# A nanobody against a cyanobacterial response regulator

The starting design is a nanobody (VHH) of 115 residues that the prediction cannot place on its target with any confidence. The target is a two-component system response regulator from Cyanobacteriota, and the sequence used may be a single domain of it.

Target sequence: MTKRILIVDDEEDIRDVVRVSIEEFAGWLAMTAASGGEGLQIARTEALDVILMDISMPDMDGFQMCEALKADTQTQNIPVVVLTAKALQGDSDRFAKLDVAGVITKPFNPITVWRQVAEIMDWSV

Starting design: QLQLVESGGGLVQAGGSMRLSCAASRNEEMDVFGWHRQAPGKQRELVAKIFGKFTLAADSVKGRFTISRDNTKNTVYLQMNSLKVEDTAVYYCAAVDLGGRGPYWGQGTQVTVSS

The two are predicted to dock like this:
Amino acid sequence: MTKRILIVDDEEDIRDVVRVSIEEFAGWLAMTAASGGEGLQIARTEALDVILMDISMPDMDGFQMCEALKADTQTQNIPVVVLTAKALQGDSDRFAKLDVAGVITKPFNPITVWRQVAEIMDWSV
Amino acid sequence: QLQLVESGGGLVQAGGSMRLSCAASRNEEMDVFGWHRQAPGKQRELVAKIFGKFTLAADSVKGRFTISRDNTKNTVYLQMNSLKVEDTAVYYCAAVDLGGRGPYWGQGTQVTVSS
């Protein structure tokens, strides 16, 4: 069935690129949030198959958002894929502590990023 | 560094057409190119953006404005048709690297639509 994706990133261009990739190539439903706080609100009220989040956001970083998601029984089972800048790529031990499903490194290919999500989630496409 | 130079602006009558060009001074390192505009007394707003083969346009210009890119010339275009007086603004080209560098802005070109 159609996958439901939440994209959390403070940069509008990244949200637009990932949303379009998800919708046009994968045929999934994409929702967006510009901040960790907005993302948490949506995650508590919407059925989601995965959250794709930027680790470096101004109001709440992605580590803080992941902790909040895992602490809430309504959201604790939603898989998280981290979208991260190259400078944070070496923090794999921190990512392991967060129990994330995977990591996608920026810059990413706007045409194929949906495939990276599917591979991390082991989804048939 | 990367420089963006807009051209093609000017005076046009309502209902007319105009094409803006944005030339980039270096290769295609940037992932997203866009046109923004700022009307007098208003905030700068997105008009259209292009990345890969995809385009997005603001609702106010959808169906009238078309963004396109010529990768061989490092040039991005904005074709503006059925122009309205409310399209009067300074139009800016922008470029963004998805790795977080930017945005880079051009100097702007004035478009004035007369009734």

All structures and binding effects here are computed, so experiments could tell a different story. Residues are numbered sequentially along each chain, not by an antibody scheme. Each candidate is made from the best design so far, called the template, and is compared with it. Until a template has a reliable pose, the contacts of the residues being replaced are unknown.

## The binder's CDR2 and CDR3

The first candidate carries K49L, replacing a CDR2 lysine with leucine. The model estimates that this diminishes binding, and the pose remains uncertain. The mutation removes a positive charge, which might matter against a target rich in acidic residues, but this candidate offers no contacts to confirm that.

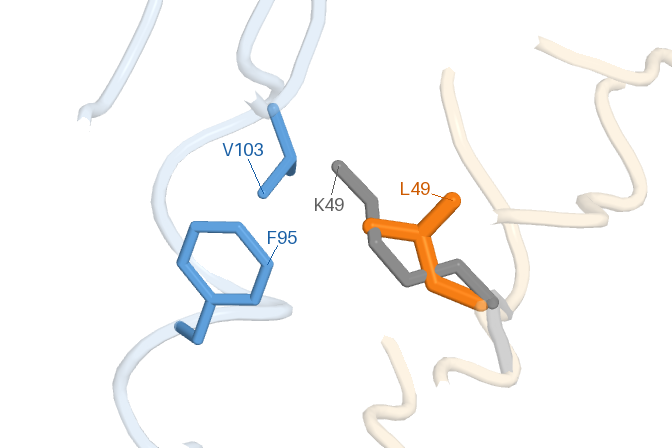
K49L near target F95 and V103, with the old binder laid onto the new pose, the old side chain gray, the new one orange and target residues blue. In every panel, a dashed line is a polar contact in that particular model; the text goes by what most predictions agree on, which may be fewer bonds.

L56Y/L98I/G99A puts an aromatic ring in CDR2 and, in CDR3, shifts a side-chain branch and adds a methyl group. This candidate is predicted to underperform the template. It has no dependable pose, and the loss cannot be assigned to any one mutation.

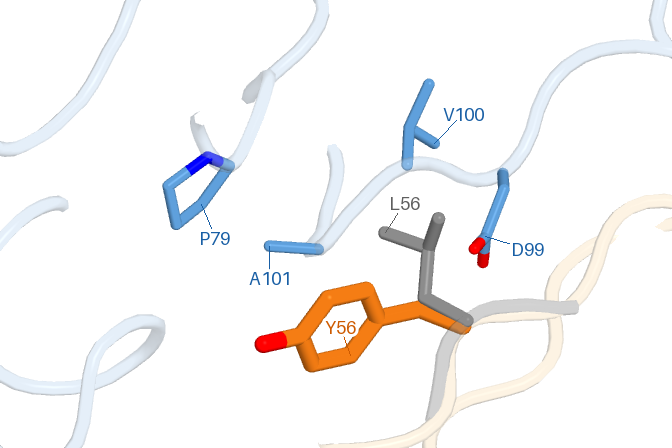
L56Y near target P79, D99, V100 and A101, with the old binder laid onto the new pose.

L56K/L98F replaces two leucines, one with a charged side chain and one with a flat ring. In the model, the pair renders the binder less sticky toward the target. The binder is still not reliably placed, so either mutation could be responsible.

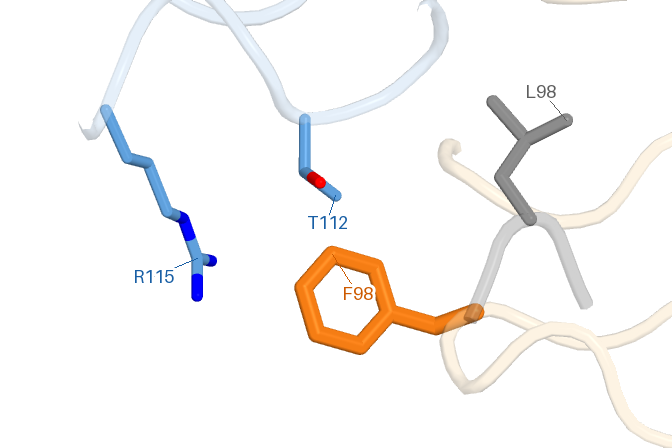
L98F near target T112 and R115, with the old binder laid onto the new pose.

L56H/L98T/G99L makes the same two leucines polar and gives the CDR3 glycine a bulky hydrophobic side chain. The binder is expected to lose affinity relative to the template. No clear interface emerges to explain why.

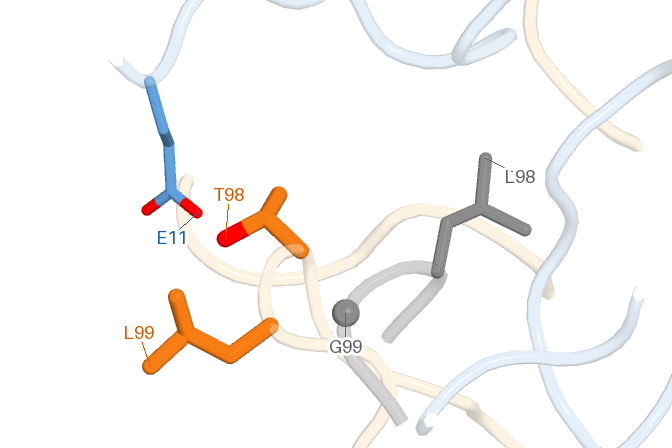
L98T and G99L near target E11, with the old binder laid onto the new pose.

## CDR1 and the other binding loops

V32I lengthens a CDR1 valine by one carbon while keeping its branched, hydrophobic character. The model estimates that it weakens binding. With the pose unresolved, the cost of so conservative a change is unexplained.

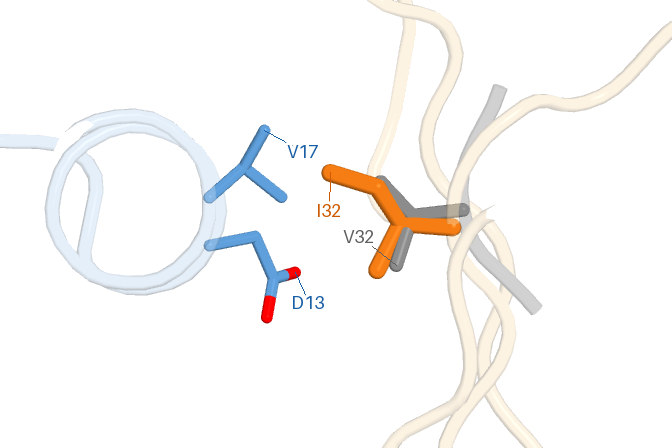
V32I with target D13 and V17.

L56I/L98D exchanges a CDR2 leucine for its isomer and puts an acid in CDR3. The candidate falls short of the template in predicted binding and finds no settled position. A negative charge may be unwelcome near an acidic target, although L98D is not tested alone.

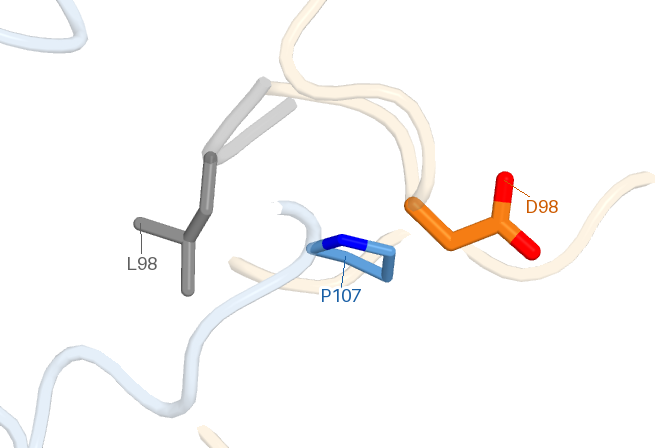
L98D near target P107, with the old binder laid onto the new pose.

L56F keeps this CDR2 position hydrophobic but makes it larger and aromatic. The modelled binder becomes less sticky, and its placement stays doubtful. Because the mutation stands alone, it suggests that leucine suits the position better than phenylalanine in this background.

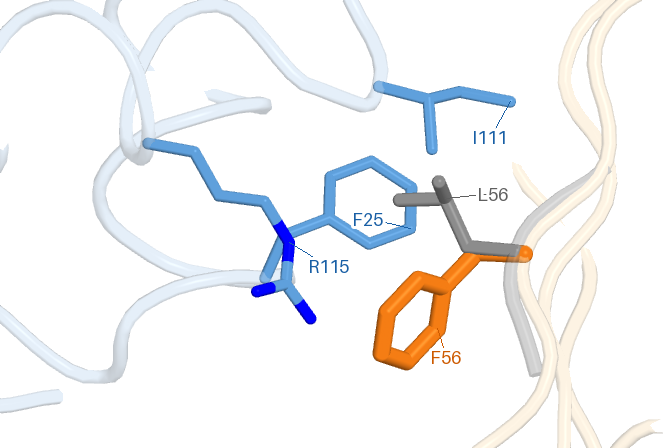
L56F near target F25, I111 and R115, with the old binder laid onto the new pose.

G99R replaces a flexible CDR3 glycine with a long, positively charged side chain. A loss in affinity is predicted, again without a trustworthy pose. Simply adding positive charge does not seem enough to engage the target's acids.

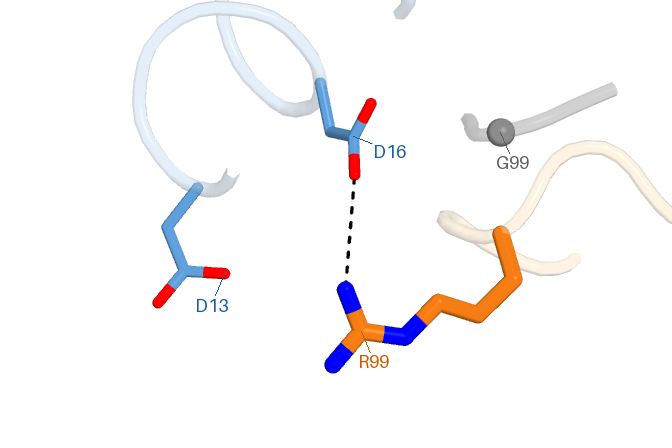
G99R near target D13 and D16, with the old binder laid onto the new pose.

## Hydrophobic side chains in the loops

F51L/L98M removes a CDR2 ring and gives CDR3 a more flexible methionine. By the model's estimate, binding declines. There are no reliable contacts to show which change matters.

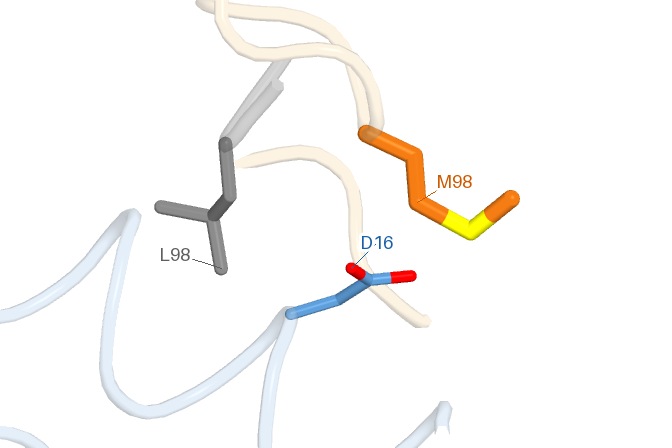
L98M near target D16, with the old binder laid onto the new pose.

F51L/V96L removes the same ring and slightly enlarges a CDR3 valine. This candidate is computed to bind less well than the template, which is still the starting design, and its pose is uncertain. Both candidates with F51L lose ground, which hints that the ring is useful, though neither isolates it.

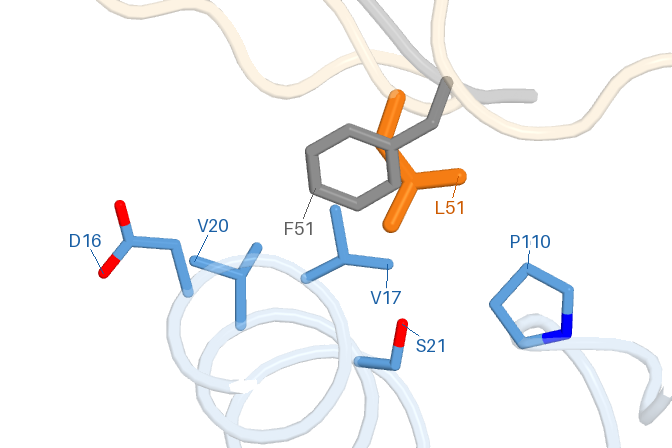
F51L with target D16, V17, V20, S21 and P110.

V96F replaces that CDR3 valine, whose contacts are unknown, with phenylalanine. The mutation renders the binder stickier in the prediction, and this candidate becomes the template. A defined pose now appears, with binder F96 lying against target E11, D13 and I14, where a loop runs into a helix. The ring plausibly reaches surface that valine cannot, covering I14 and the carbon portions of the acidic side chains.

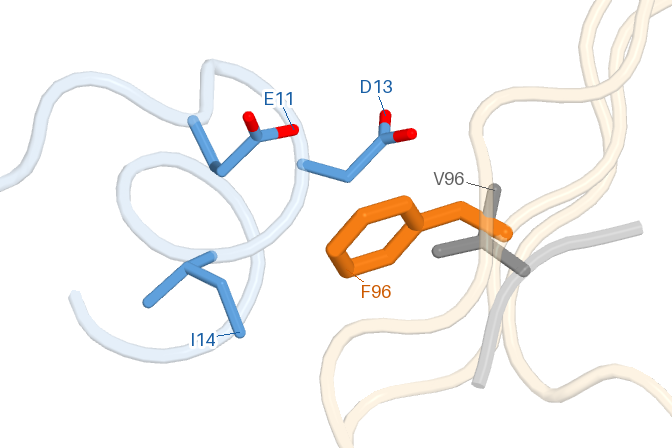
V96F with target E11, D13 and I14.

V32L/F96L changes binder V32, which rests against target D13, and binder F96, which covers target E11, D13 and I14. The binder is expected to show a large loss in affinity, so the template keeps both residues. The variant no longer has a defined pose. Removal of the ring is the likelier cause, since its arrival brought the pose about, but a contribution from V32L cannot be excluded.

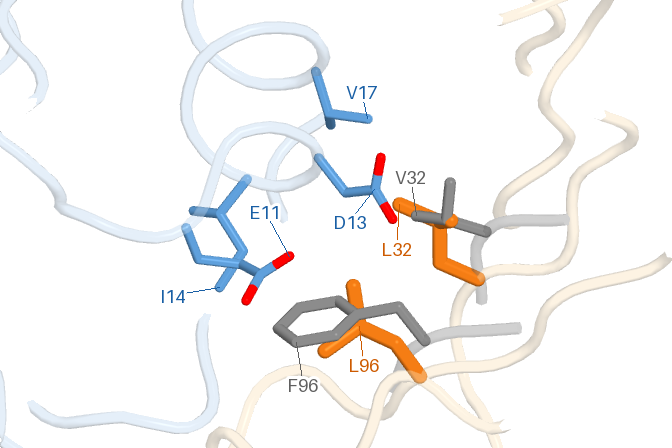
F96L and V32L with target E11, D13, I14 and V17.

## The target's helix face and the loop around P110

F54W enlarges a CDR2 ring that sits against target V20, E24 and F25. The model estimates that binding drops sharply, and the mutation is discarded. The binder can no longer be placed reliably. Tryptophan is also aromatic, so its size or shape is the probable difficulty, as the double ring may not fit against this stretch of helix.

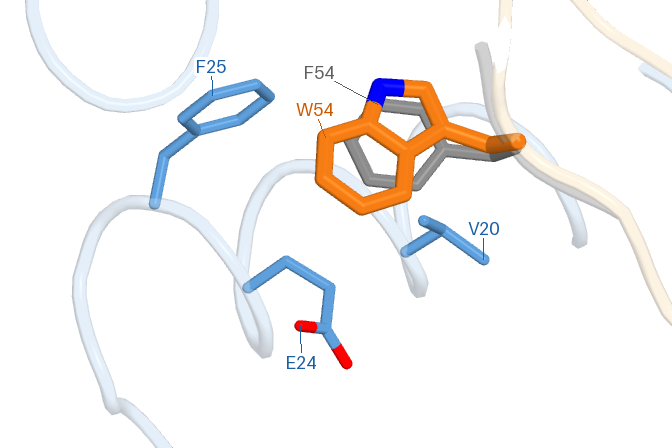
F54W with target V20, E24 and F25, the variant laid onto the earlier design's pose.

L98F/P103K changes two CDR3 residues. In the template, L98 contacts target V17, F108 and P110, while P103 only grazes target E11. The candidate is predicted to outperform the template by a wide margin, and both mutations are carried forward.

Binder F98 now meets target V17, P110 and I111, spanning hydrophobic surface from both helix and loop, and binder K103 forms salt bridges with target E11 and D13. Each change suits its surroundings, so neither can take sole credit. L98F earlier lost ground alongside L56K in a binder lacking F96, a reminder that a result belongs to the whole combination and its background.

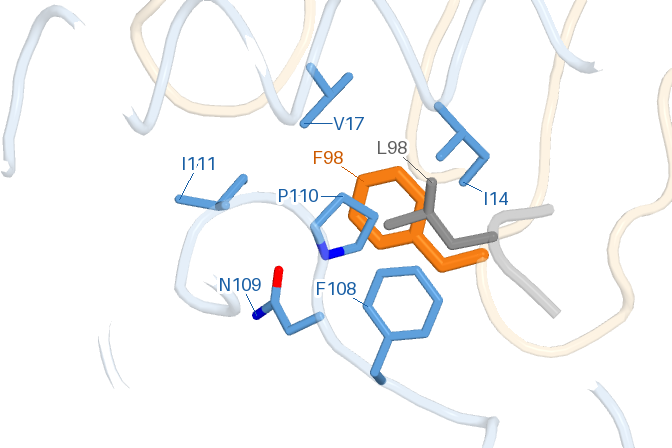
L98F with target I14, V17, F108, N109, P110 and I111.

F54L returns to the CDR2 ring on target V20, E24 and F25 and substitutes a smaller, branched side chain. The modelled binder becomes stickier, and this candidate is the new template. Binder L54 keeps those neighbours and also reaches target S21. Elsewhere, binder K103 loses its salt bridge to target E11, so that pairing appears dispensable. Taken with F54W, the result suggests a snug hydrophobic site where leucine settles better than phenylalanine and tryptophan is too large.

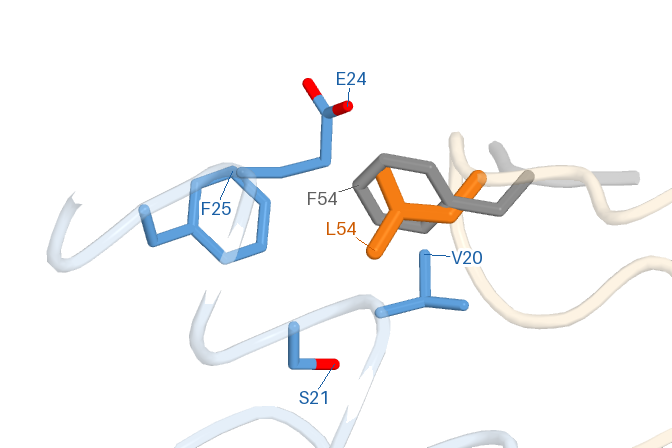
F54L with target V20, S21, E24 and F25.

## The acidic patch and the loop around target P107

M30I/V32L/G99D alters three binder residues that are hardly engaged. In CDR1, M30 has no persistent target contact and V32 just brushes target D13 and V17, while G99 in CDR3 has no regular partner. The binder is expected to gain affinity over the template, and all three mutations are kept.

Binder L32 now lies against target D13 and binder D99 against target P107, while I30 still makes no lasting contact. The unchanged binder R101 also gains salt bridges with target D9, D10 and D54. One reading is that replacing glycine restrains CDR3 in a shape that presents the arginine to these acids. The closer packing of L32 may help as well, and no candidate separates the effects.

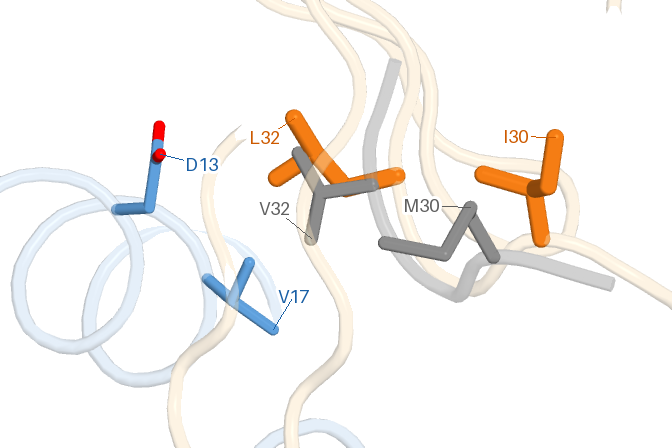
V32L and M30I with target D13 and V17.

L56M/D99Y/R101L changes binder L56, which contacts target D16 and V20, and binder D99, which touches target P107. It also replaces R101, which pairs with target D9, D10 and D54 while sitting near the like charge of target K106. This candidate is predicted to fall far below the template, which stays as it is.

The variant has no reliable pose. Leucine would relieve any repulsion from K106, but it cannot form salt bridges and would present a nonpolar group to a cluster of acids. That is a likely cost, although the bulky tyrosine or the methionine could contribute too.

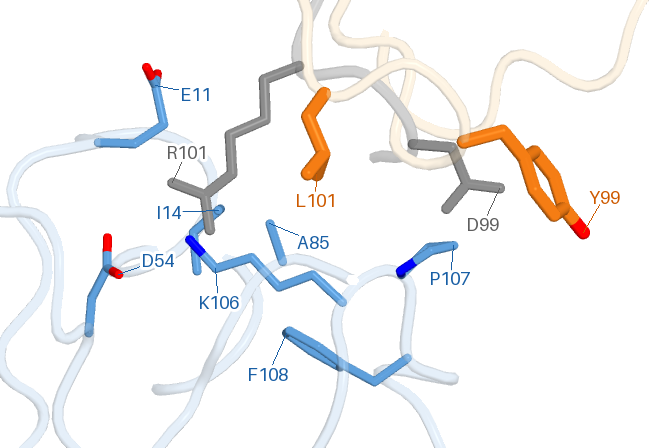
R101L and D99Y with target E11, I14, D54, A85, K106, P107 and F108.

F96N/F98W/R101K changes three CDR3 residues: F96 on target E11, D13 and I14, F98 on target V17, P110 and I111, and R101 at the acidic cluster. In the model, these mutations render the binder far less sticky, and none is retained.

The pose again becomes uncertain, and each mutation offers a possible reason. Asparagine gives up a broad hydrophobic face, and tryptophan may crowd the space between helix and loop. Lysine keeps the charge but lacks arginine's flat guanidinium group, which can hydrogen-bond to several carboxylates at once. Their separate shares in the loss are unknown.

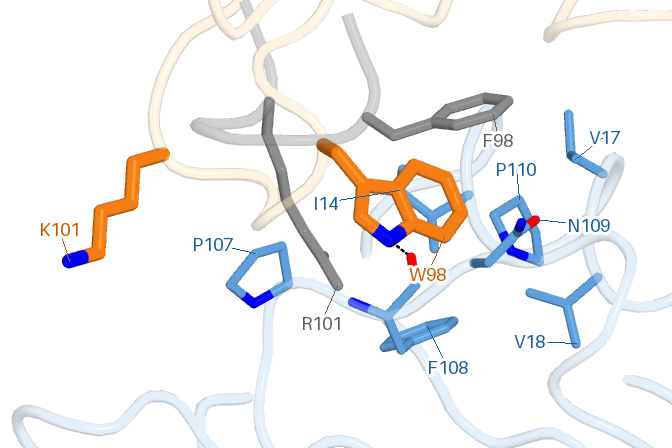
F98W and R101K with target I14, V17, V18, P107, F108, N109 and P110.

## The whole interface

The best design carries M30I/V32L/F54L/V96F/L98F/G99D/P103K. It is predicted to bind far better than the starting design, and its interface is modelled with confidence.

Final design: QLQLVESGGGLVQAGGSMRLSCAASRNEEIDLFGWHRQAPGKQRELVAKIFGKLTLAADSVKGRFTISRDNTKNTVYLQMNSLKVEDTAVYYCAAFDFDGRGKYWGQGTQVTVSS

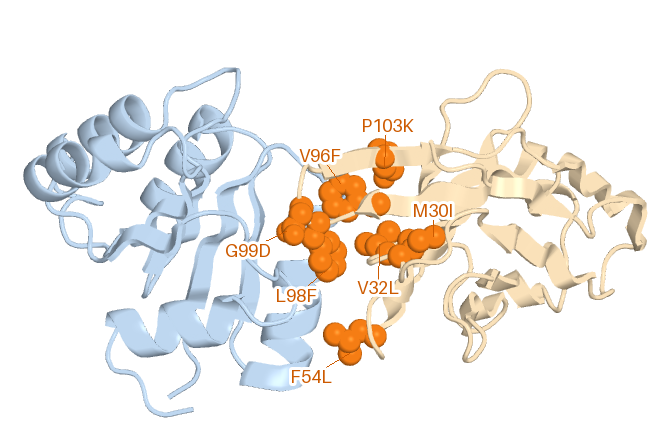
The final complex, with the target pale blue, the binder pale orange and side chains that differ from the start as orange spheres.

The predictions favor a binder that lays hydrophobic side chains along the target's helix from D13 to F25 and onto the neighbouring loop. Phenylalanine at binder position 96, over target E11, D13 and I14, and leucine at 54, against target V20, S21, E24 and F25, have the clearest support, since each improves predicted binding as a single mutation. Phenylalanine at 98, supported only in combination, covers target V17, P110 and I111. The binder's original F51 and L56 pack around target V20, and its L32 rests on target D13.

They also favor positive charges placed where they can reach the target's acids. Binder K49 pairs with target D13 and D16, binder K103 with target D13, and binder R101 with target D9, D10 and D54. Placement appears to matter more than net charge, because arginine at 99 lowers predicted binding in the starting design, whereas aspartate there belongs to a later improvement.

The predictions argue against tryptophan at binder position 54, leucine in place of K49 and phenylalanine in place of L56. With less certainty about the individual residues, they also disfavor removing the rings at 51 and 96, enlarging F98 to tryptophan and replacing R101.